Design review: a minibinder against the SPOR domain-containing protein from Rhodoplanes

The most distinctive feature of this site is a tyrosine on the target's sheet, lying beside a leucine and ringed by lysines. A binder here must offer the ring and the leucine something greasy while answering the positive charge around them. The target is an SPOR domain-containing protein from Rhodoplanes, and the binder is a helical minibinder of 88 residues. All structures and binding outcomes described here were computed; none was measured in a laboratory.

Target sequence: MTTPVPSAAETGGYVVQLSAQKTPEEARASFRAMQSKYPSVLSDRQVLVKKKDLGAKGIYYGSQVGPFASRDSAIQLCESLKAAGGNCLVQKN
Starting binder sequence: SLREFIEWARKNFDWLKKNLEKYEREAVEILIKEFKSSRARRLLRREIRRVFSSFRGFDYGGNEDAFLYLLREQIEEALEEVREVEAQ

The two are predicted to dock like this:
């Protein structure tokens, strides 16, 4: 192969953030709890743990699912989760 | 301005959490002034409602700065969507 093949994870798109936690372990635990509680929405998803450095204001670790190619796809997942009793944010990746 | 709104929210975080519906209305009143078309204004109201409804039960791990960072980002992304509609 003479040209690199971009991975889907490196393109833009959107994610659905399920929680913001203080450690990566808590972000993964939060995802497992959400997945267990809402399996119809999350059973076939894998968590993405994203570190966000806010500088002097500290660090958080987001538990996310995605990426989604369109904003509407991410919104549909998040609305399904809300309809099941959960909550989430749609975030541009 | 959005910056003024977020700075106020940082100083009054507990009150913000208890009064999200009030802040949703205030955010719309501040932000709507940027837009003239009825289609853009309808979209702004819908987007701001979606953003604030998401934060009512969102698990932010007790990190107020994470909450405010995410709220600002969500509002800014909504504004980008509305600006594209107004420009059409």
């Amino acid at each position: 192969m003479t040209t690199p093949v971009p991975s889907a994870a490196e393109t833009g798109g959107y994610v659905v953030q399920l929680s913001a936690q203080k450690t990566p372990e808590e972000a993964r635990a939060s995802f497992r709890a959400m997945q267990s509680k809402y399996p119809s929405v999350l059973s076939d998803r894998q968590v993405l743990v994203k570190k966000k450095d806010l500088g002097a204001k500290g660090i958080y670790y987001g538990s996310q699912v995605g990426p989604f190619a369109s904003r509407d796809s991410a919104i549909q997942l998040c609305e399904s989760l809300k309809a099941a009793g959960g909550n989430c944010l749609v975030q541009k990746n | 301005s959005l910056r003024e709104f977020i700075e106020w929210a940082r100083k009054n975080f507990d009150w913000l959490k208890k009064n999200l519906e009030k802040y949703e209305r205030e955010a719309v009143e501040i932000l709507i002034k940027e837009f003239k078309s009825s289609r853009a204004r309808r979209l702004l109201r819908r987007e701001i409602r979606r953003v604030f409804s998401s934060f009512r039960g969102f698990d932010y791990g007790g990190n107020e700065d994470a909450f405010l960072y995410l709220l600002r980002e969500q509002i800014e992304e909504a504004l980008e969507e509305v600006r594209e509609v107004e420009a059409q």

That tyrosine is target Y60, the leucine is target L89, and the nearby lysines include target K52 and K57. In the starting design, binder L70 and Y69, both on helix 4, packed against target Y60. Binder F58, in the loop before that helix, covered target Q17 through A20 and L89. Binder D59 and G61 paired through their backbones with the backbone of target A20. On helix 3, binder E47 formed a salt bridge with target R71, and binder S54 hydrogen-bonded to target K82. Each round below was built on the template, meaning the best design so far.

The first round combined Y60R, L70R and E81Q. Consequence for predicted complex formation with the target: a large loss, so the template stood. Binder L70 had packed on target Y60 and L89, binder E81 had packed on target R71, and binder Y60 had only grazed target A20. With the replacements, the model gave no trustworthy placement. A likely contributor was positive charge set into a greasy contact near lysines, though the three changes were not separated.

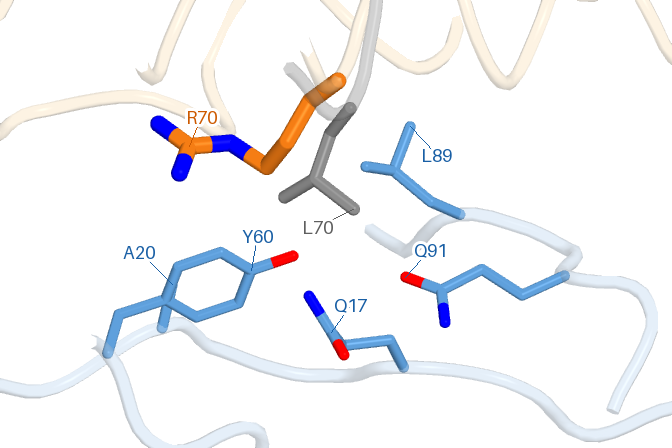
Binder L70R, with the old side chain in gray, the new one in orange and target residues Q17, A20, Y60, L89 and Q91 in blue. These views use one predicted model apiece and draw its polar contacts as dashes; the discussion ignores those that don't recur across predictions.

The next round tested F58V alone. Introduced into this binder, it was predicted to impair binding to the target, and the template was kept. The phenylalanine had covered target Q17, L18, S19, A20 and L89; the valine kept only L89. The smaller side chain, with no aromatic ring, probably left too much of that strand uncovered. A new hydrogen bond from the backbone of binder S54 to target N87 did not make up for it.

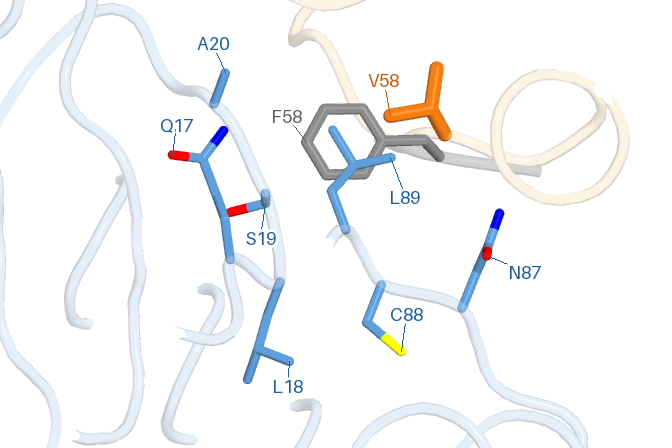
Binder F58V in the loop before helix 4, near target Q17, L18, S19, A20, N87, C88 and L89.

Then came R10F, E47F, L70M and E80Q together. Bearing these substitutions, the binder was predicted to bind with about unchanged strength, and the template was not replaced. Binder F10 packed on target K57, where the arginine had sat close to like charge. F47 lost the salt bridge with target R71, but binder E81 formed one with the same residue. M70 still packed on target Y60 and L89 and added A20, as might be expected of another flexible, nonpolar side chain. Q80, like the glutamate before it, made no steady contact.

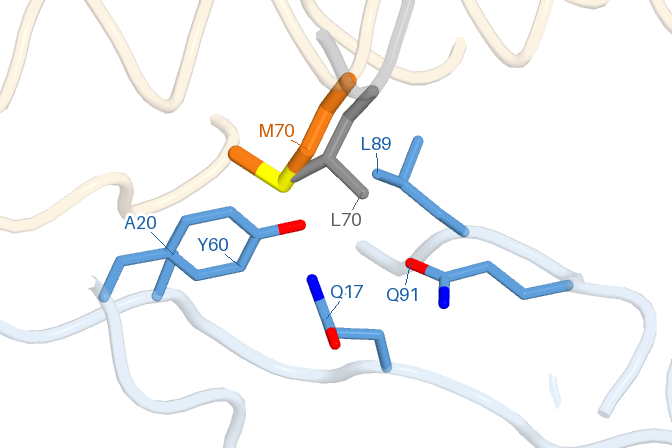
Binder L70M on helix 4, near target Q17, A20, Y60, L89 and Q91.

R10G, D59P and Y60K followed as a set. Consequence for predicted complex formation: a large loss, with the template retained. Binder D59 had packed on target S19, hydrogen-bonded to target Q21 and paired through its backbone with target A20. The model no longer placed the binder reliably, so no new contacts can be read. Proline is rigid and less able to hydrogen-bond through its backbone, which may have hurt at position 59, but the other two changes could also have contributed.

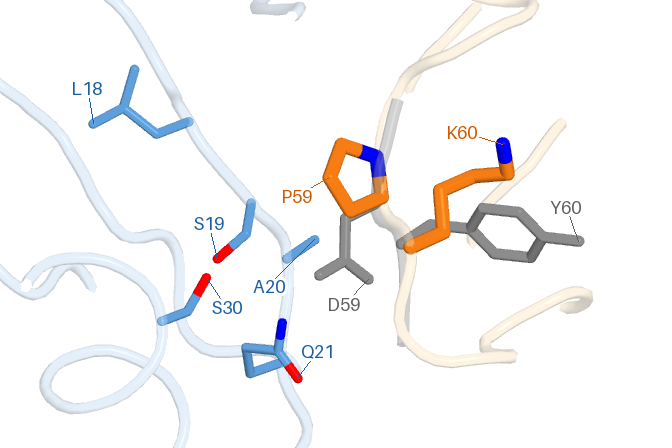
Binder D59P and Y60K in the loop before helix 4, near target L18, S19, A20, Q21 and S30.

L70K was tried by itself. Introduced into this binder, it was predicted to impair binding severely, and the template did not change. Leucine's packing on target Y60 and L89 gave way to a model without a dependable interface. With no other change present, the loss belongs to this replacement, and the probable reason is a charged group where the target offers a greasy surface.

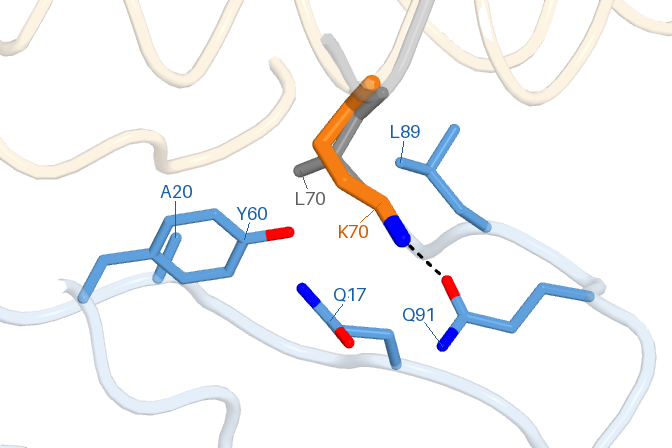
Binder L70K on helix 4, near target Q17, A20, Y60, L89 and Q91.

The following round joined Y60G, N63S and E77F. Bearing them, the binder was predicted to bind less strongly, and the template was carried on as it was. The side chain of binder E77 had hydrogen-bonded to the backbone of target K92 and packed on that residue; F77 only brushed it. Phenylalanine's side chain cannot form that hydrogen bond, a plausible part of the cost. Binder positions 60 and 63 made only slight contacts before and after, while the E47 salt bridge with target R71 was also lost.

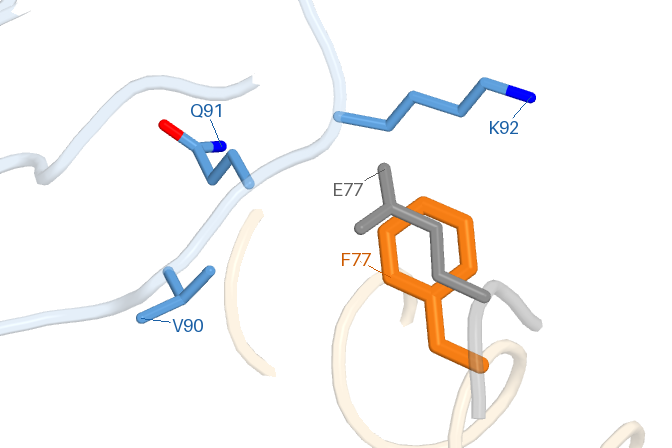
Binder E77F on helix 4, near target V90, Q91 and K92.

E81L was another single replacement. Consequence for predicted complex formation: a gain, and the design with L81 became the template. Both glutamate and leucine packed on target R71, so the listed contacts do not explain the improvement. Leucine may simply suit packing along the arginine's carbon chain.

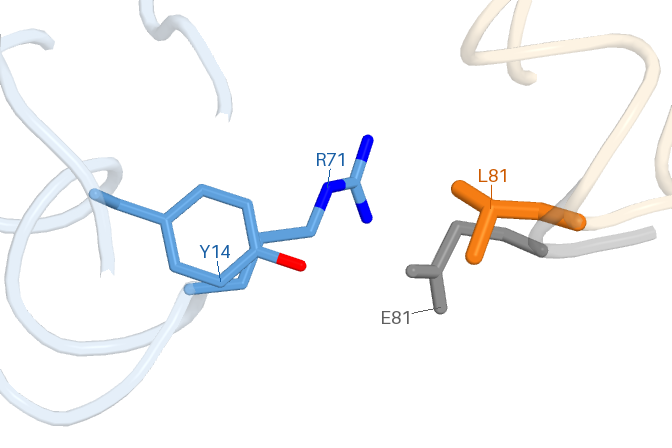
Binder E81L on helix 4, near target Y14 and R71.

On that template, L16F, Y69D and V82A were combined. Introduced together, they were predicted to improve binding, and all three were carried forward. Binder Y69 had hydrogen-bonded to target K52 and packed on K52, L54 and Y60. D69 made a salt bridge with K52, still packed on L54 and Y60, and hydrogen-bonded to Y60. Binder E73 also gained a salt bridge with K52. Negative charge opposite a lysine is a reasonable explanation, but positions 16 and 82, which touched nothing on the target, changed too, so the gain cannot be assigned.

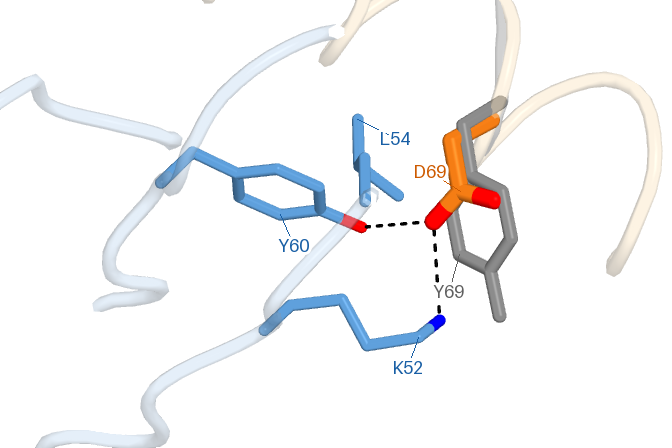
Binder Y69D on helix 4, near target K52, L54 and Y60.

G61S, L70E and L81V came next. Bearing these substitutions, the binder was predicted to bind less strongly, and the template remained in place. E70 kept its packing on target Y60 and L89 and even gained a salt bridge with K52 and several hydrogen bonds. Against that, S61 lost the backbone pairing with target A20, V81 lost its light touch on target R71, and D69 lost its salt bridge with K52. E70 may have competed with D69 for the same lysine, leaving little net benefit in charge.

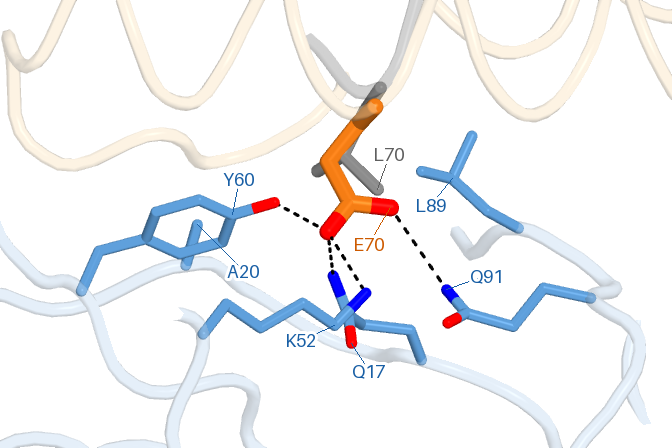
Binder L70E on helix 4, near target Q17, A20, K52, Y60, L89 and Q91.

The set S54L, G57S and L70Q was then tried. Consequence for predicted complex formation: a large loss, so the template was unchanged. L54 packed on target K82 and L89 but gave up the serine's hydrogen bond to K82. S57 gained a hydrogen bond to target N87, and Q70 gained one to Q17 while still packing on Y60 and L89. Binder F58 lost its contact with target A20, and E77 no longer packed on K92. Polarity at position 70 may have been costly, but the contacts do not account for so large a drop.

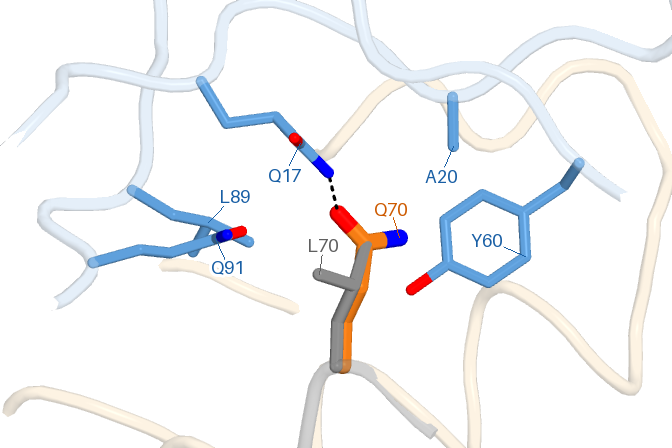
Binder L70Q on helix 4, near target Q17, A20, Y60, L89 and Q91.

S54E, G61L, N63Y and Q74M made up another round. Introduced into this binder, they were predicted to impair binding severely, and the template held. E54 gained a salt bridge with target K82, Y63 packed on target I59 and Y60, and M74 packed on L89 and Q91. L61, however, lost the backbone pairing with target A20, and binder D59 lost its hydrogen bond to Q21. A bulky side chain in place of glycine could have disturbed the loop, though the round does not isolate it.

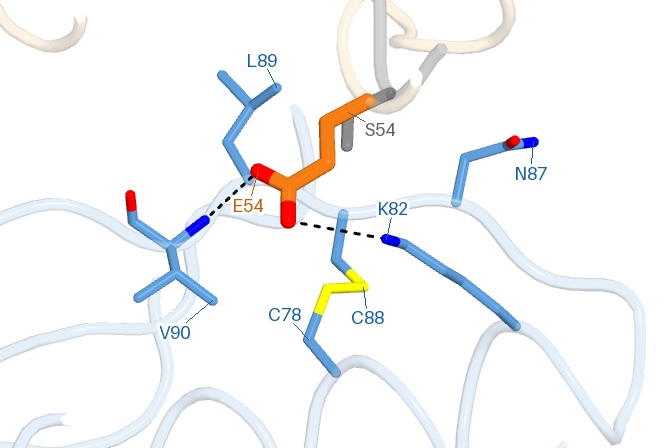
Binder S54E on helix 3, near target C78, K82, N87, C88, L89 and V90.

K18R, I30L and K36S lay away from the interface. Bearing them, the binder was predicted to bind with about the same strength, and they were not carried forward. None of the three positions had a steady target contact before or after. Arginine for lysine and leucine for isoleucine are also mild exchanges, which fits the result.

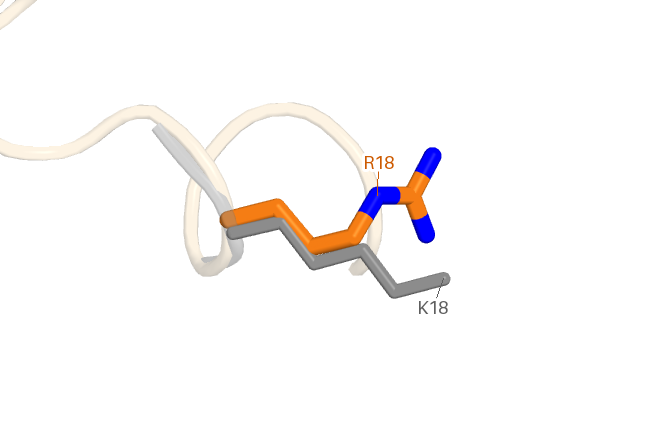
Binder K18R on helix 2, with no target residue close enough to be drawn.

D59N, D65E, Q74T and E77D were introduced together. Consequence for predicted complex formation: a gain, and all four entered the template. N59 kept its packing on target S19 and its backbone pairing with A20, but not the hydrogen bond to Q21. E65 packed on target K57 as the aspartate had. T74 lost the hydrogen bond to the backbone of V90. D77 gave up a hydrogen bond to target Y14 and made one to the backbone of K92, still packing on that lysine. These exchanges are mixed, and do not show which replacement helped.

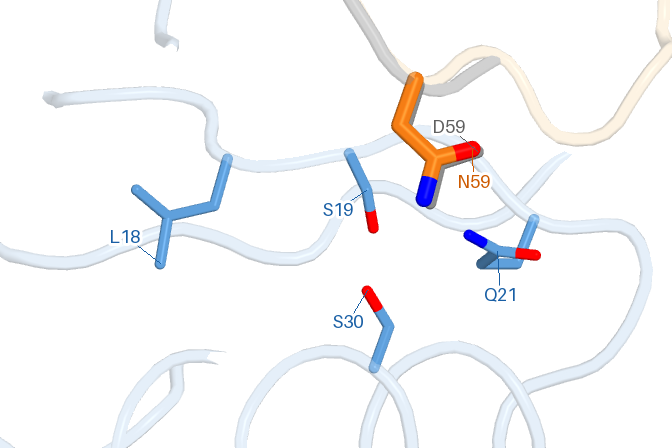
Binder D59N in the loop before helix 4, near target L18, S19, Q21 and S30.

E65S was tested alone on the new template. Introduced into this binder, it had almost no predicted effect on binding, and E65 was kept. The glutamate had packed on target K57; the serine's side chain instead hydrogen-bonded to that residue's backbone. One modest contact probably stood in for the other.

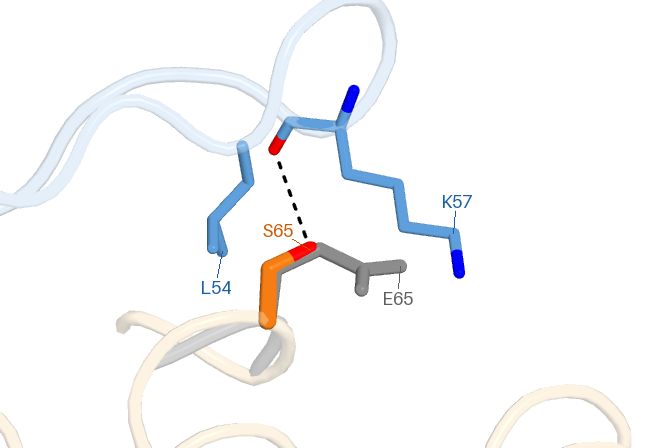
Binder E65S at the start of helix 4, near target L54 and K57.

G57R was also a lone replacement. Bearing it, the binder was predicted to bind with about unchanged strength, and glycine stayed in the template. The glycine had barely met target N87, whereas the longer arginine packed on N87 and hydrogen-bonded to the backbones of G85 and G86. Those added contacts evidently brought little net benefit in the prediction, and the models do not show why.

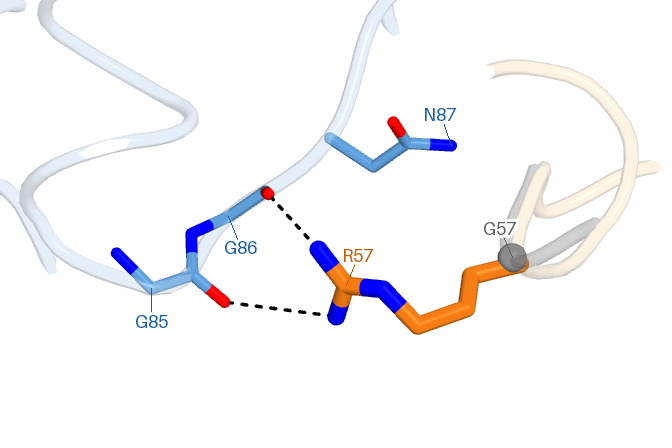
Binder G57R at the end of helix 3, near target G85, G86 and N87.

F58L, A66P and L81A were tried as a group. Consequence for predicted complex formation: a large loss, with the template left alone. Binder F58 had packed on target Q17, L18, S19 and L89; L58 only skimmed N87. P66 still packed on target Y60, but A81 no longer reached R71. The loss of the aromatic ring at 58 agrees with the earlier valine result, while the short alanine and the helix-disfavoring proline may have added to the damage.

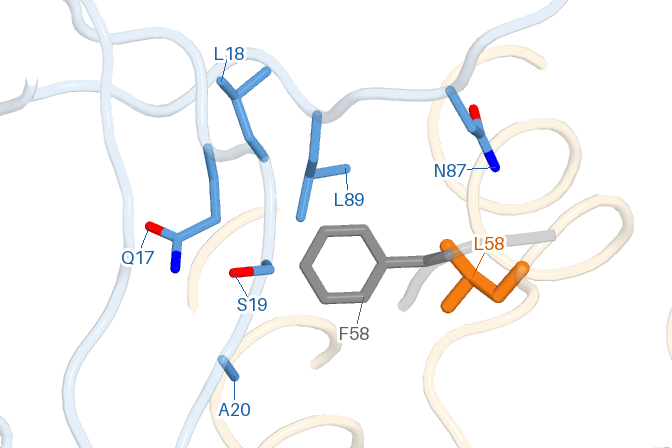
Binder F58L in the loop before helix 4, near target Q17, L18, S19, A20, N87 and L89.

The best design overall was therefore the template carrying E81L, L16F, Y69D, V82A, D59N, D65E, Q74T and E77D. It was predicted to bind far better than the starting design, with a confidently modelled interface.

Best design sequence: SLREFIEWARKNFDWFKKNLEKYEREAVEILIKEFKSSRARRLLRREIRRVFSSFRGFNYGGNEEAFLDLLRETIEDALELAREVEAQ

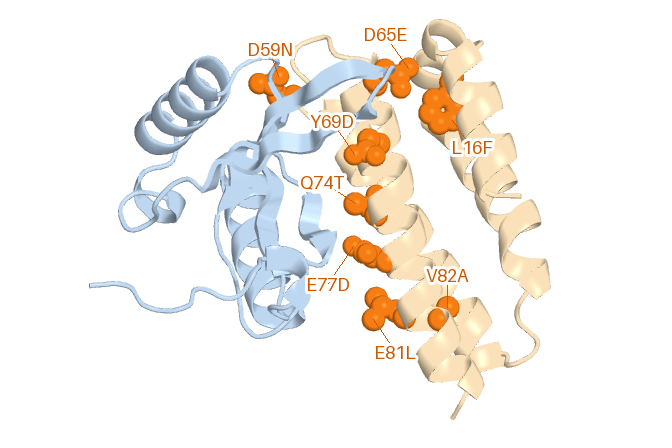
The whole complex, with the target in pale blue, the binder in pale orange and the side chains that differ from the start as orange spheres.

Taken together, the predictions favor a binder that keeps a greasy center and places negative charge around it. Position 70 wants a nonpolar side chain against target Y60 and L89: leucine served, methionine was tolerated in a mixed set, and lysine alone was very costly. Arginine, glutamate and glutamine there also appeared only in losing sets. Position 58 wants phenylalanine over target Q17 to S19 and L89; valine alone was worse, and leucine sat in a set that fared much worse. Position 81 favors leucine against target R71, with valine and alanine suspect but not isolated.

Near target K52, acidic side chains at 69 and 73 look well suited, although the gain at 69 came in company. An acid at 77 can reach the backbone of target K92, and phenylalanine there is doubtful. Glycine at 61 and a non-proline residue at 59 are the safer choices for keeping the backbone pairing with target A20. Serine at 54 is likewise the cautious choice beside target K82, since leucine and glutamate both appeared in sets with large losses. Positions 57 and 65 seem more forgiving. Above all, the predictions advise against positive charge at 70, a smaller side chain at 58, and trusting a longer list of contacts as proof of a better binder.